# Mutational analysis of a minibinder against a DUF2283 protein

The target was a bacterial DUF2283 domain-containing protein, or possibly one domain of it. Its binding site lay across β-strands and adjoining loops, mixing hydrophobic side chains with acidic and other polar ones.

Target sequence: MKVLYDETNDILDVVFVDTDGTSGVAGYELDDGIILHVSAEWQPIQLTVVNYRRLTALPSIHFQGLARHSEDIRPRLIEIVTSPPVSAFLRLDSQSLYGHLVNPSLLEVCGSV

Starting binder sequence: SLEFILEKIFNEIFGEYAFFYSNDDRALEFYEEIREILEELLEEYPDNRKAQIYYRIVLHRKKMYLRFREEQQQ

The 74-residue minibinder met this surface with its first and third helices. All structures and binding outcomes here were computed, and none was measured. Every mutation was made in the binder, and each mutant was compared with the parent sequence, the best design up to that point.

## p.Phe19Met, p.Tyr21Ala, p.Arg56Asp and p.Leu59Trp

Binder Tyr21 lay against target Leu4 and Val15, and Arg56 hydrogen-bonded to target Asn51 and the Asn9 backbone. Leu59 grazed target Asn9, while Phe19 had no lasting contact. The predicted outcome was a large loss of binding. No reliable complex emerged, leaving the individual effects unresolved.

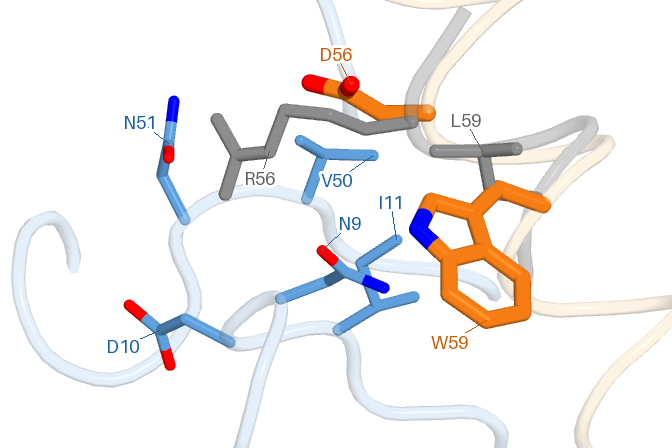
p.Arg56Asp and p.Leu59Trp beside target Asn9, Val50 and Asn51, with old side chains gray, new ones orange and target residues blue. Here and below, any dashes link polar atoms that lie close in one sampled model; a bond that most other predictions lack is treated as absent in the text.

## p.Glu16Ala, p.Tyr17Thr, p.Phe19Gln and p.Arg56Gln

Binder Glu16 and Tyr17 brushed target Val25, and were replaced alongside the noncontacting Phe19 and hydrogen-bonding Arg56. As a variant of the parent sequence, this mutant was a weaker predicted binder. Its placement was too uncertain to suggest a cause.

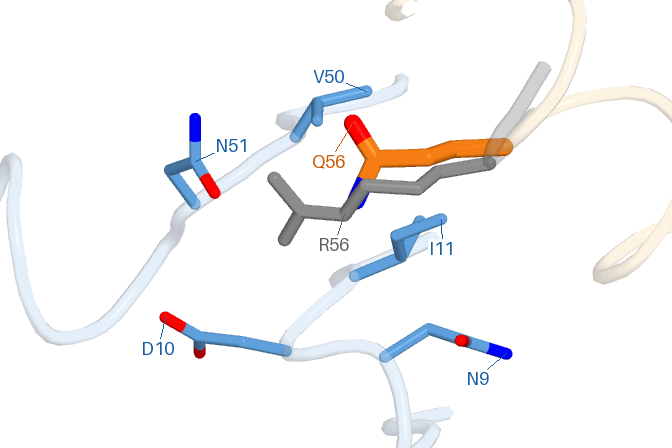
p.Arg56Gln beside target Asn9, Val50 and Asn51.

## p.Gly15Leu and p.Lys63Arg

Binder Gly15 skimmed target Val25 and Ala26, while Lys63 formed a salt bridge with target Asp6 and hydrogen-bonded to the Val113 backbone. This pair hurt predicted binding. Leu15 added little contact, and Arg63 kept the salt bridge but not the backbone bond. Binder Arg61 gained a hydrogen bond to target Thr48, but Lys50 lost its bridge to target Asp32, so the polar losses may have outweighed the gain.

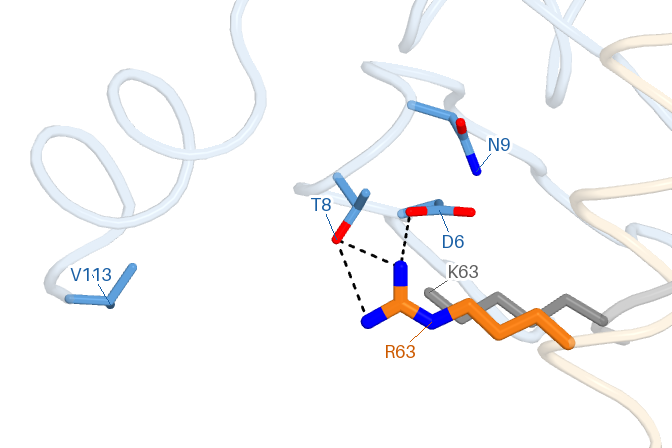
p.Lys63Arg beside target Asp6 and Val113.

## p.Phe10Met, p.Tyr17Thr, p.Ala18Tyr and p.Arg56Glu

Binder Phe10 rested on target Glu29 and Ile35, Tyr17 and Ala18 were peripheral, and Arg56 bonded to target Asn9 and Asn51. Where these mutations were made, predicted affinity fell sharply. No dependable arrangement was found, although removing an aromatic contact and reversing a charge could both have contributed.

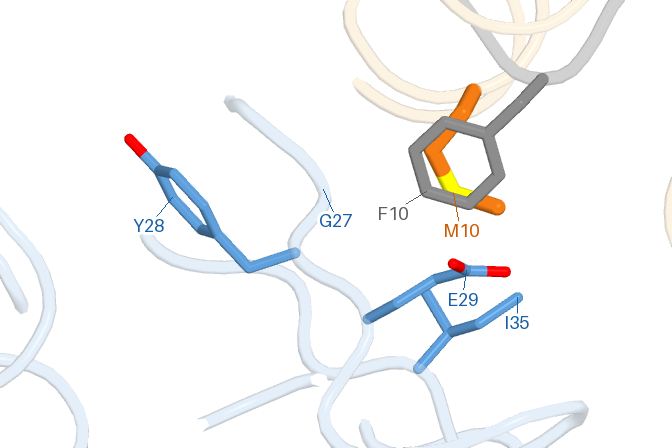
p.Phe10Met beside target Glu29 and Ile35.

## p.Ser22Asn and p.Lys50Arg

Binder Ser22 had no persistent partner, whereas Lys50 formed salt bridges with target Glu29 and Asp32, near the like-charged target Arg68. Taken alone, this mutant might well bind as tightly as the parent sequence, according to the prediction. Neither new residue held a contact, but binder Arg49 paired with target Asp32, perhaps compensating.

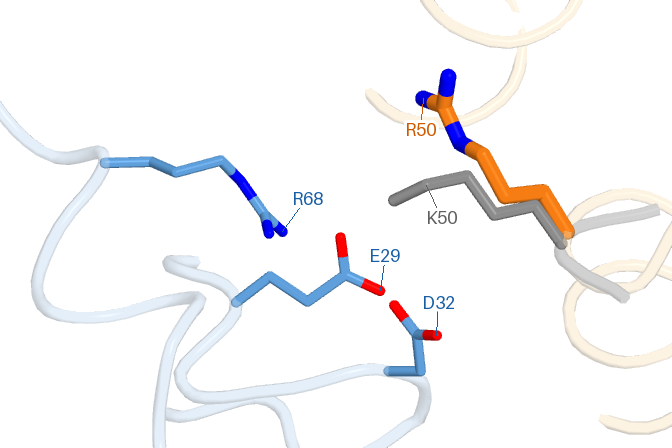
p.Lys50Arg beside target Glu29, Asp32 and Arg68.

## p.Arg56Gln

Binder Arg56, hydrogen-bonded to target Asn9 and Asn51, was now replaced by itself. On this prediction, glutamine would make binding no different. It preserved those bonds and leaned against target Val50, suggesting that a positive charge was dispensable. The earlier loss involving p.Arg56Gln therefore probably required its companion mutations.

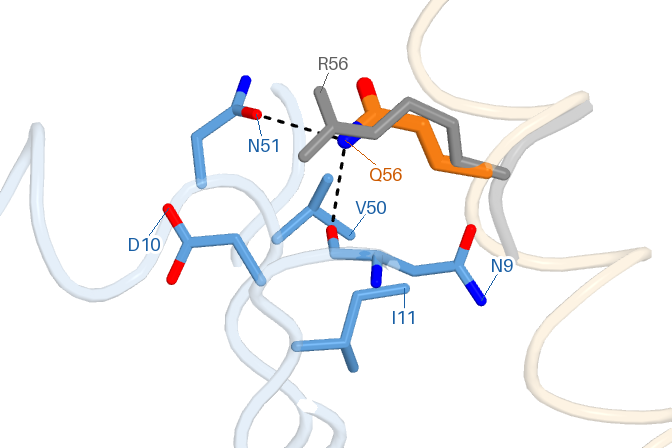
p.Arg56Gln with target Asn9, Val50 and Asn51.

## p.Ile53Asn and p.Arg56Lys

Binder Ile53 nestled against target Asp32, Gly33 and Val50, one helical turn from Arg56 and its bonds to target Asn9 and Asn51. The predicted outcome was no real change in binding. Both new residues touched target Val50 and hydrogen-bonded to Asn51, possibly offsetting the contacts lost with target Asn9, Asp32 and Gly33.

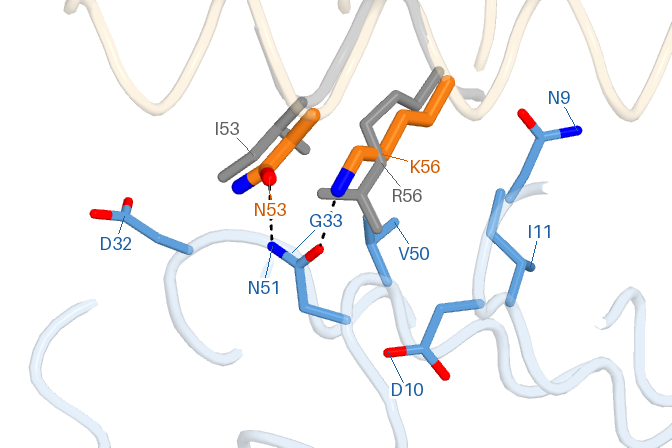
p.Ile53Asn and p.Arg56Lys beside target Asp32, Gly33, Val50 and Asn51.

## p.Phe14Gln, p.Arg49Thr, p.Ile53Lys and p.Arg56Ser

Binder Phe14 covered target Ile35 and His37, with a backbone hydrogen bond to Gly27. Arg49 grazed target Asp32, while Ile53 and Arg56 engaged the region around target Val50 and Asn51. This variant of the parent sequence was a much weaker predicted binder. It could not be placed reliably, plausibly because hydrophobic contacts were stripped from both helices at once.

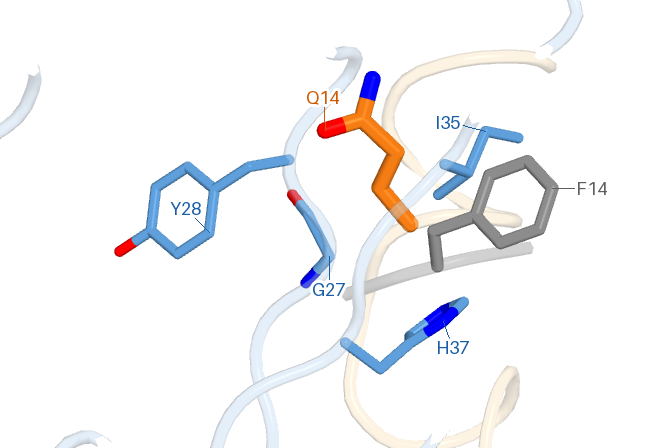
p.Phe14Gln beside target Gly27, Ile35 and His37.

## p.Arg56Glu

This mutation reversed the charge of binder Arg56, the partner of target Asn9 and Asn51. It hurt predicted binding. Glu56 lost the hydrogen bonds and only skimmed the surface. Unlike the similarly sized glutamine, charged glutamate cannot donate a side-chain hydrogen bond, and it may also have been repelled by this acidic target.

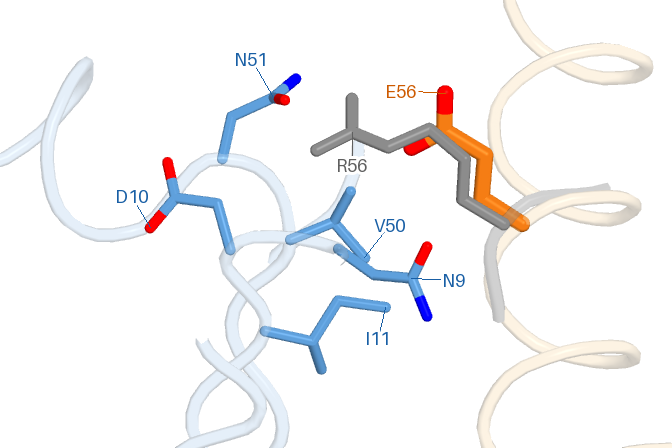
p.Arg56Glu beside target Asn9, Ile11, Val50 and Asn51.

## p.Glu16Ser and p.Lys50Tyr

Binder Glu16 lightly touched target Thr22 and Val25, and Lys50 paired with target Glu29 and Asp32. Where both were replaced, predicted affinity slipped. Ser16 held no contact, while Tyr50 lay against target Glu29 and hydrogen-bonded to Asp32. Losing charge pairing here, with no neighboring residue taking it over, was a possible cause.

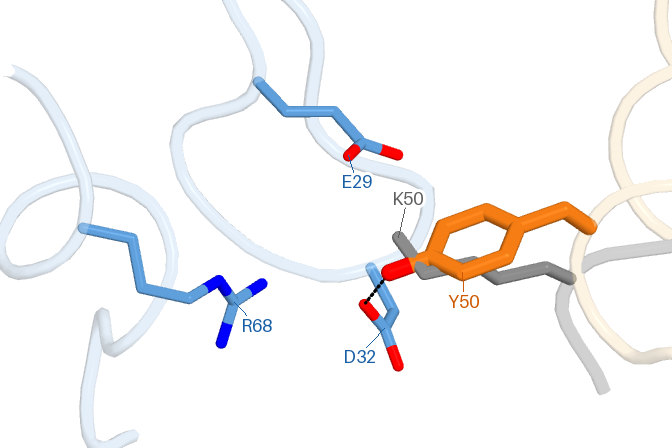
p.Lys50Tyr beside target Glu29, Asp32 and Arg68.

## p.Arg56Lys

Binder Arg56, with its bonds to target Asn9 and Asn51, was exchanged for the other long basic residue. Taken alone, this mutant might well bind more tightly than the parent sequence, the prediction indicated, and it became the new parent sequence. Lys56 gave up the target Asn9 bond, kept that to Asn51 and lay against Val50. Glutamine had also reached Val50, so the advantage perhaps came from combining that packing with positive charge. In retrospect, p.Ile53Asn appeared to have cancelled this gain.

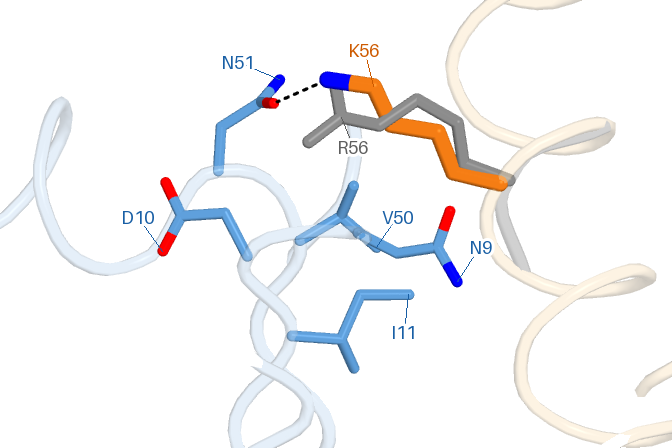
p.Arg56Lys beside target Asn9, Val50 and Asn51.

## p.Ile53Leu and p.Leu59Arg

Binder Ile53 fitted against target Asp32, Gly33 and Val50, whereas Leu59 only brushed target Asn9. On this prediction, the pair would make binding weaker. Arg59 remained marginal, and Leu53 lost contact with target Asp32. The different branching of leucine may have fitted less well, although its effect was not isolated.

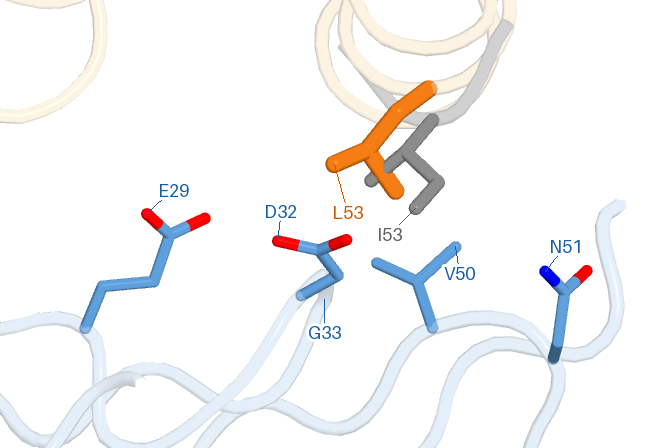
p.Ile53Leu beside target Asp32, Gly33 and Val50.

## p.Ala18Gln and p.Ile57Trp

Binder Ala18 grazed target Gly21, and Ile57 sat on target Val50. The predicted outcome was a gain in binding, and both mutations entered the parent sequence. Gln18 held no contact, but Trp57 spanned target Ile35 and Val50, while binder Phe14 settled against target Gly27. The broad indole ring plausibly covered more hydrophobic surface, though neither mutation was tested alone.

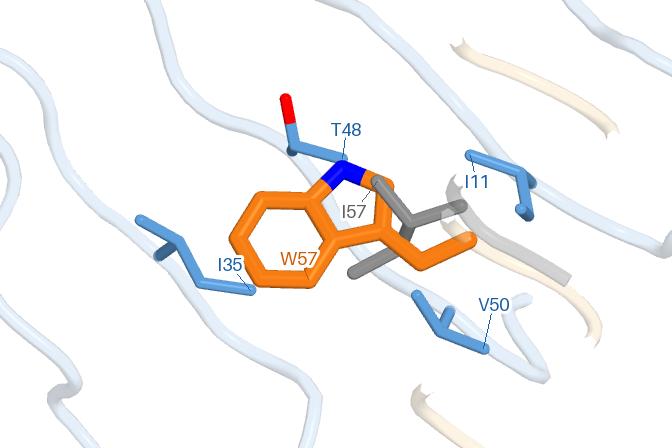
p.Ile57Trp beside target Ile35 and Val50.

## p.Ser22Arg and p.Leu59Asn

Binder Ser22 lacked a regular partner, and Leu59 just reached target Asn9. As a variant of the parent sequence, this mutant was predicted to be an equally effective binder. Arg22 skimmed target Asp20 and Gly21, and Asn59 stayed marginal, consistent with both lying at the rim of the interface.

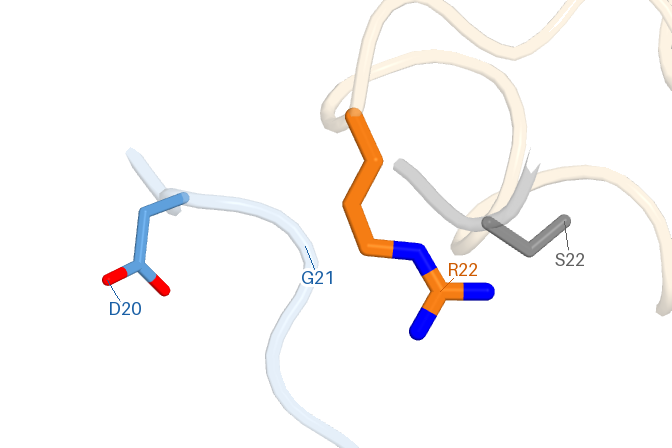
p.Ser22Arg beside target Asp20 and Gly21, with the old binder laid onto the new pose.

## p.Tyr21Phe and p.Arg49Glu

Binder Tyr21 now lay loosely along the target loop from Thr19 to Gly21, and Arg49 brushed target Asp32. These mutations hurt predicted binding. Phe21 remained peripheral, and Glu49 held no contact. Such small changes explained little, although placing an acid near target Asp32 may have been unfavorable.

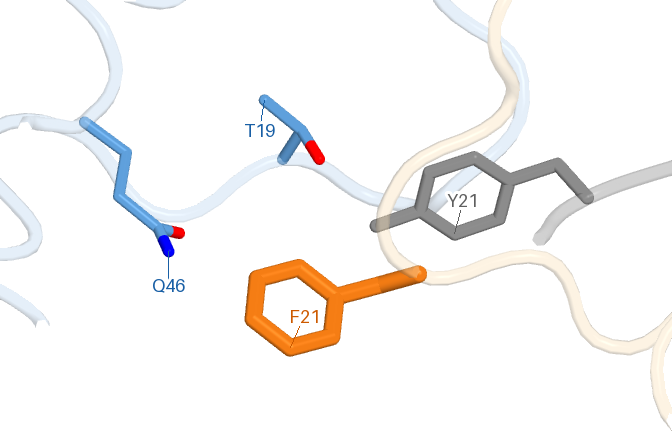
p.Tyr21Phe beside target Thr19 and Gln46, with the old binder laid onto the new pose.

## p.His60Val

Binder His60 hydrogen-bonded to target Asp6 and Asp13 and pressed against Ile11. Where this single mutation was made, predicted affinity dropped steeply. No trustworthy complex remained. Valine is short and nonpolar, so it presumably left the target aspartates without their partner.

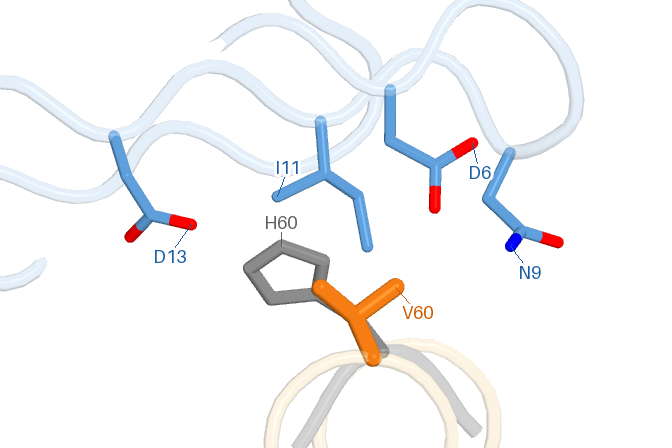
p.His60Val beside target Asp6, Ile11 and Asp13.

## p.Tyr21Gln

Binder Tyr21, in loose contact with target Thr19, Asp20 and Gly21, was replaced by itself. Taken alone, the mutant might well match the parent sequence in predicted affinity. Gln21 hydrogen-bonded to the target Thr19 backbone and rested on Asp20 and Gly21, while binder Tyr17 lost target Ile45. The aromatic ring was apparently unnecessary in this background.

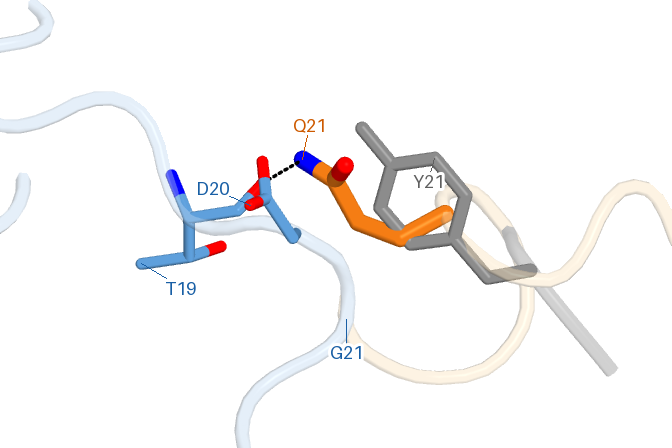
p.Tyr21Gln beside target Thr19, Asp20 and Gly21, with the old binder laid onto the new pose.

## p.Leu59Tyr, p.His60Met, p.Lys63Tyr and p.Arg67Trp

Binder His60 bridged target Asp6 and Asp13, Lys63 paired with Asp6, and both Lys63 and Arg67 leaned on target Val113. Leu59 was marginal. On this prediction, the set would make binding far weaker. No credible binding mode was obtained. Given the valine result, losing His60 might have sufficed, although the Lys63 charge was removed too.

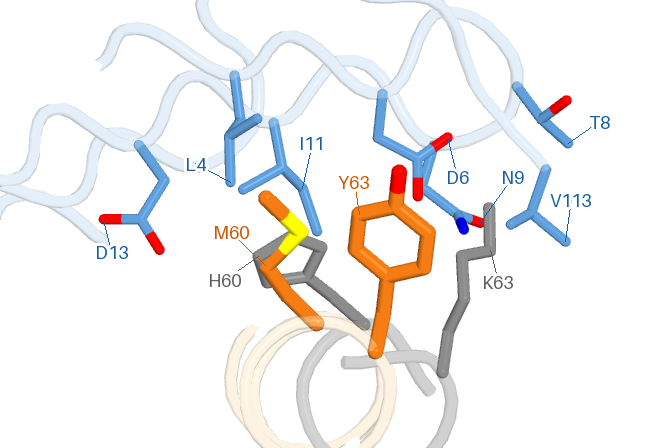
p.His60Met and p.Lys63Tyr beside target Asp6, Asp13 and Val113.

## p.Glu7Arg, p.Glu16Ile, p.Ser22Arg and p.Gln52Asn

None of the binder residues Glu7, Glu16, Ser22 and Gln52 touched the target consistently. The predicted outcome was a gain in binding, and all four mutations were retained. Only Arg22 reached the target, grazing Asp20 and Gly21, as it had earlier without benefit. Binder Phe10 gained target Gly27 and Ile35, and Ile53 regained Gly33, while Tyr17 and Trp57 shed some packing. These shifts offered no clear explanation, though a more positive binder may have suited the acidic target.

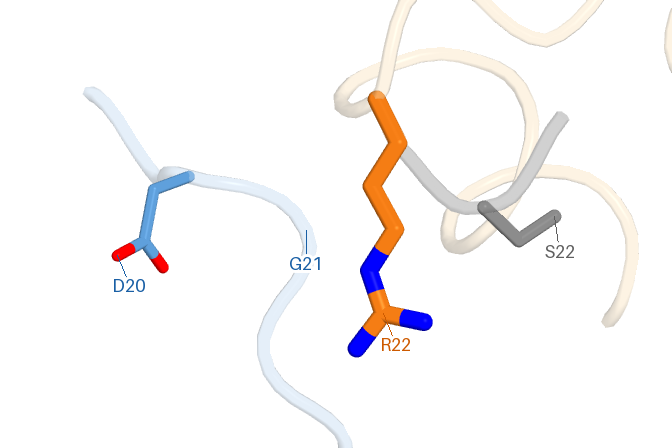
p.Ser22Arg near target Asp20 and Gly21, with the old binder laid onto the new pose.

## The resulting design and the preferences of the target

The best design carried p.Glu7Arg, p.Glu16Ile, p.Ala18Gln, p.Ser22Arg, p.Gln52Asn, p.Arg56Lys and p.Ile57Trp. It was predicted to bind far better than the starting design, through a confidently modelled interface.

Final binder sequence: SLEFILRKIFNEIFGIYQFFYRNDDRALEFYEEIREILEELLEEYPDNRKANIYYKWVLHRKKMYLRFREEQQQ

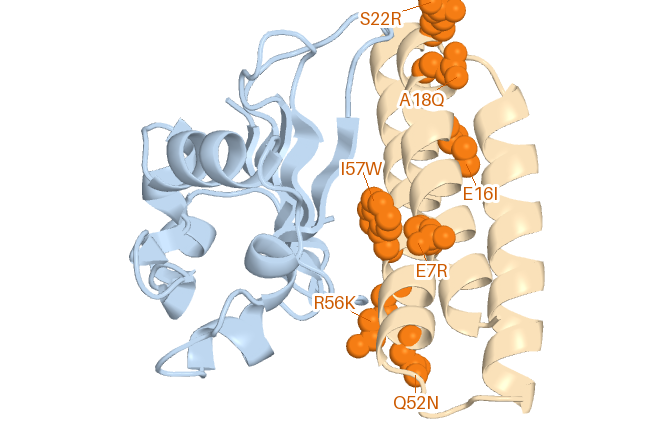
The final complex, with the target pale blue, the binder pale orange and side chains that differ from the start as orange spheres.

The predictions favored a hydrophobic center bordered by hydrogen-bond donors and positive charges. The clearest requirement was binder His60, between target Asp6 and Asp13, which binder Lys63 and Arg61 respectively also engaged. At binder position 56, beside target Val50 and Asn51, lysine was preferred, while arginine and glutamine were tolerated.

On less direct evidence, the predictions favored aromatic binder residues Phe10, Phe14 and Trp57 over the target surface around Gly27, Ile35 and His37, and binder Ile53 against target Gly33 and Val50. They also favored a basic residue at binder position 49 or 50, near target Asp32. Peripheral binder positions 21, 22 and 59 accepted some polar replacements. The changes to avoid were nonpolar substitutes for His60, an acid at position 56 and probably 49, and the simultaneous removal of hydrophobic contacts from both helices.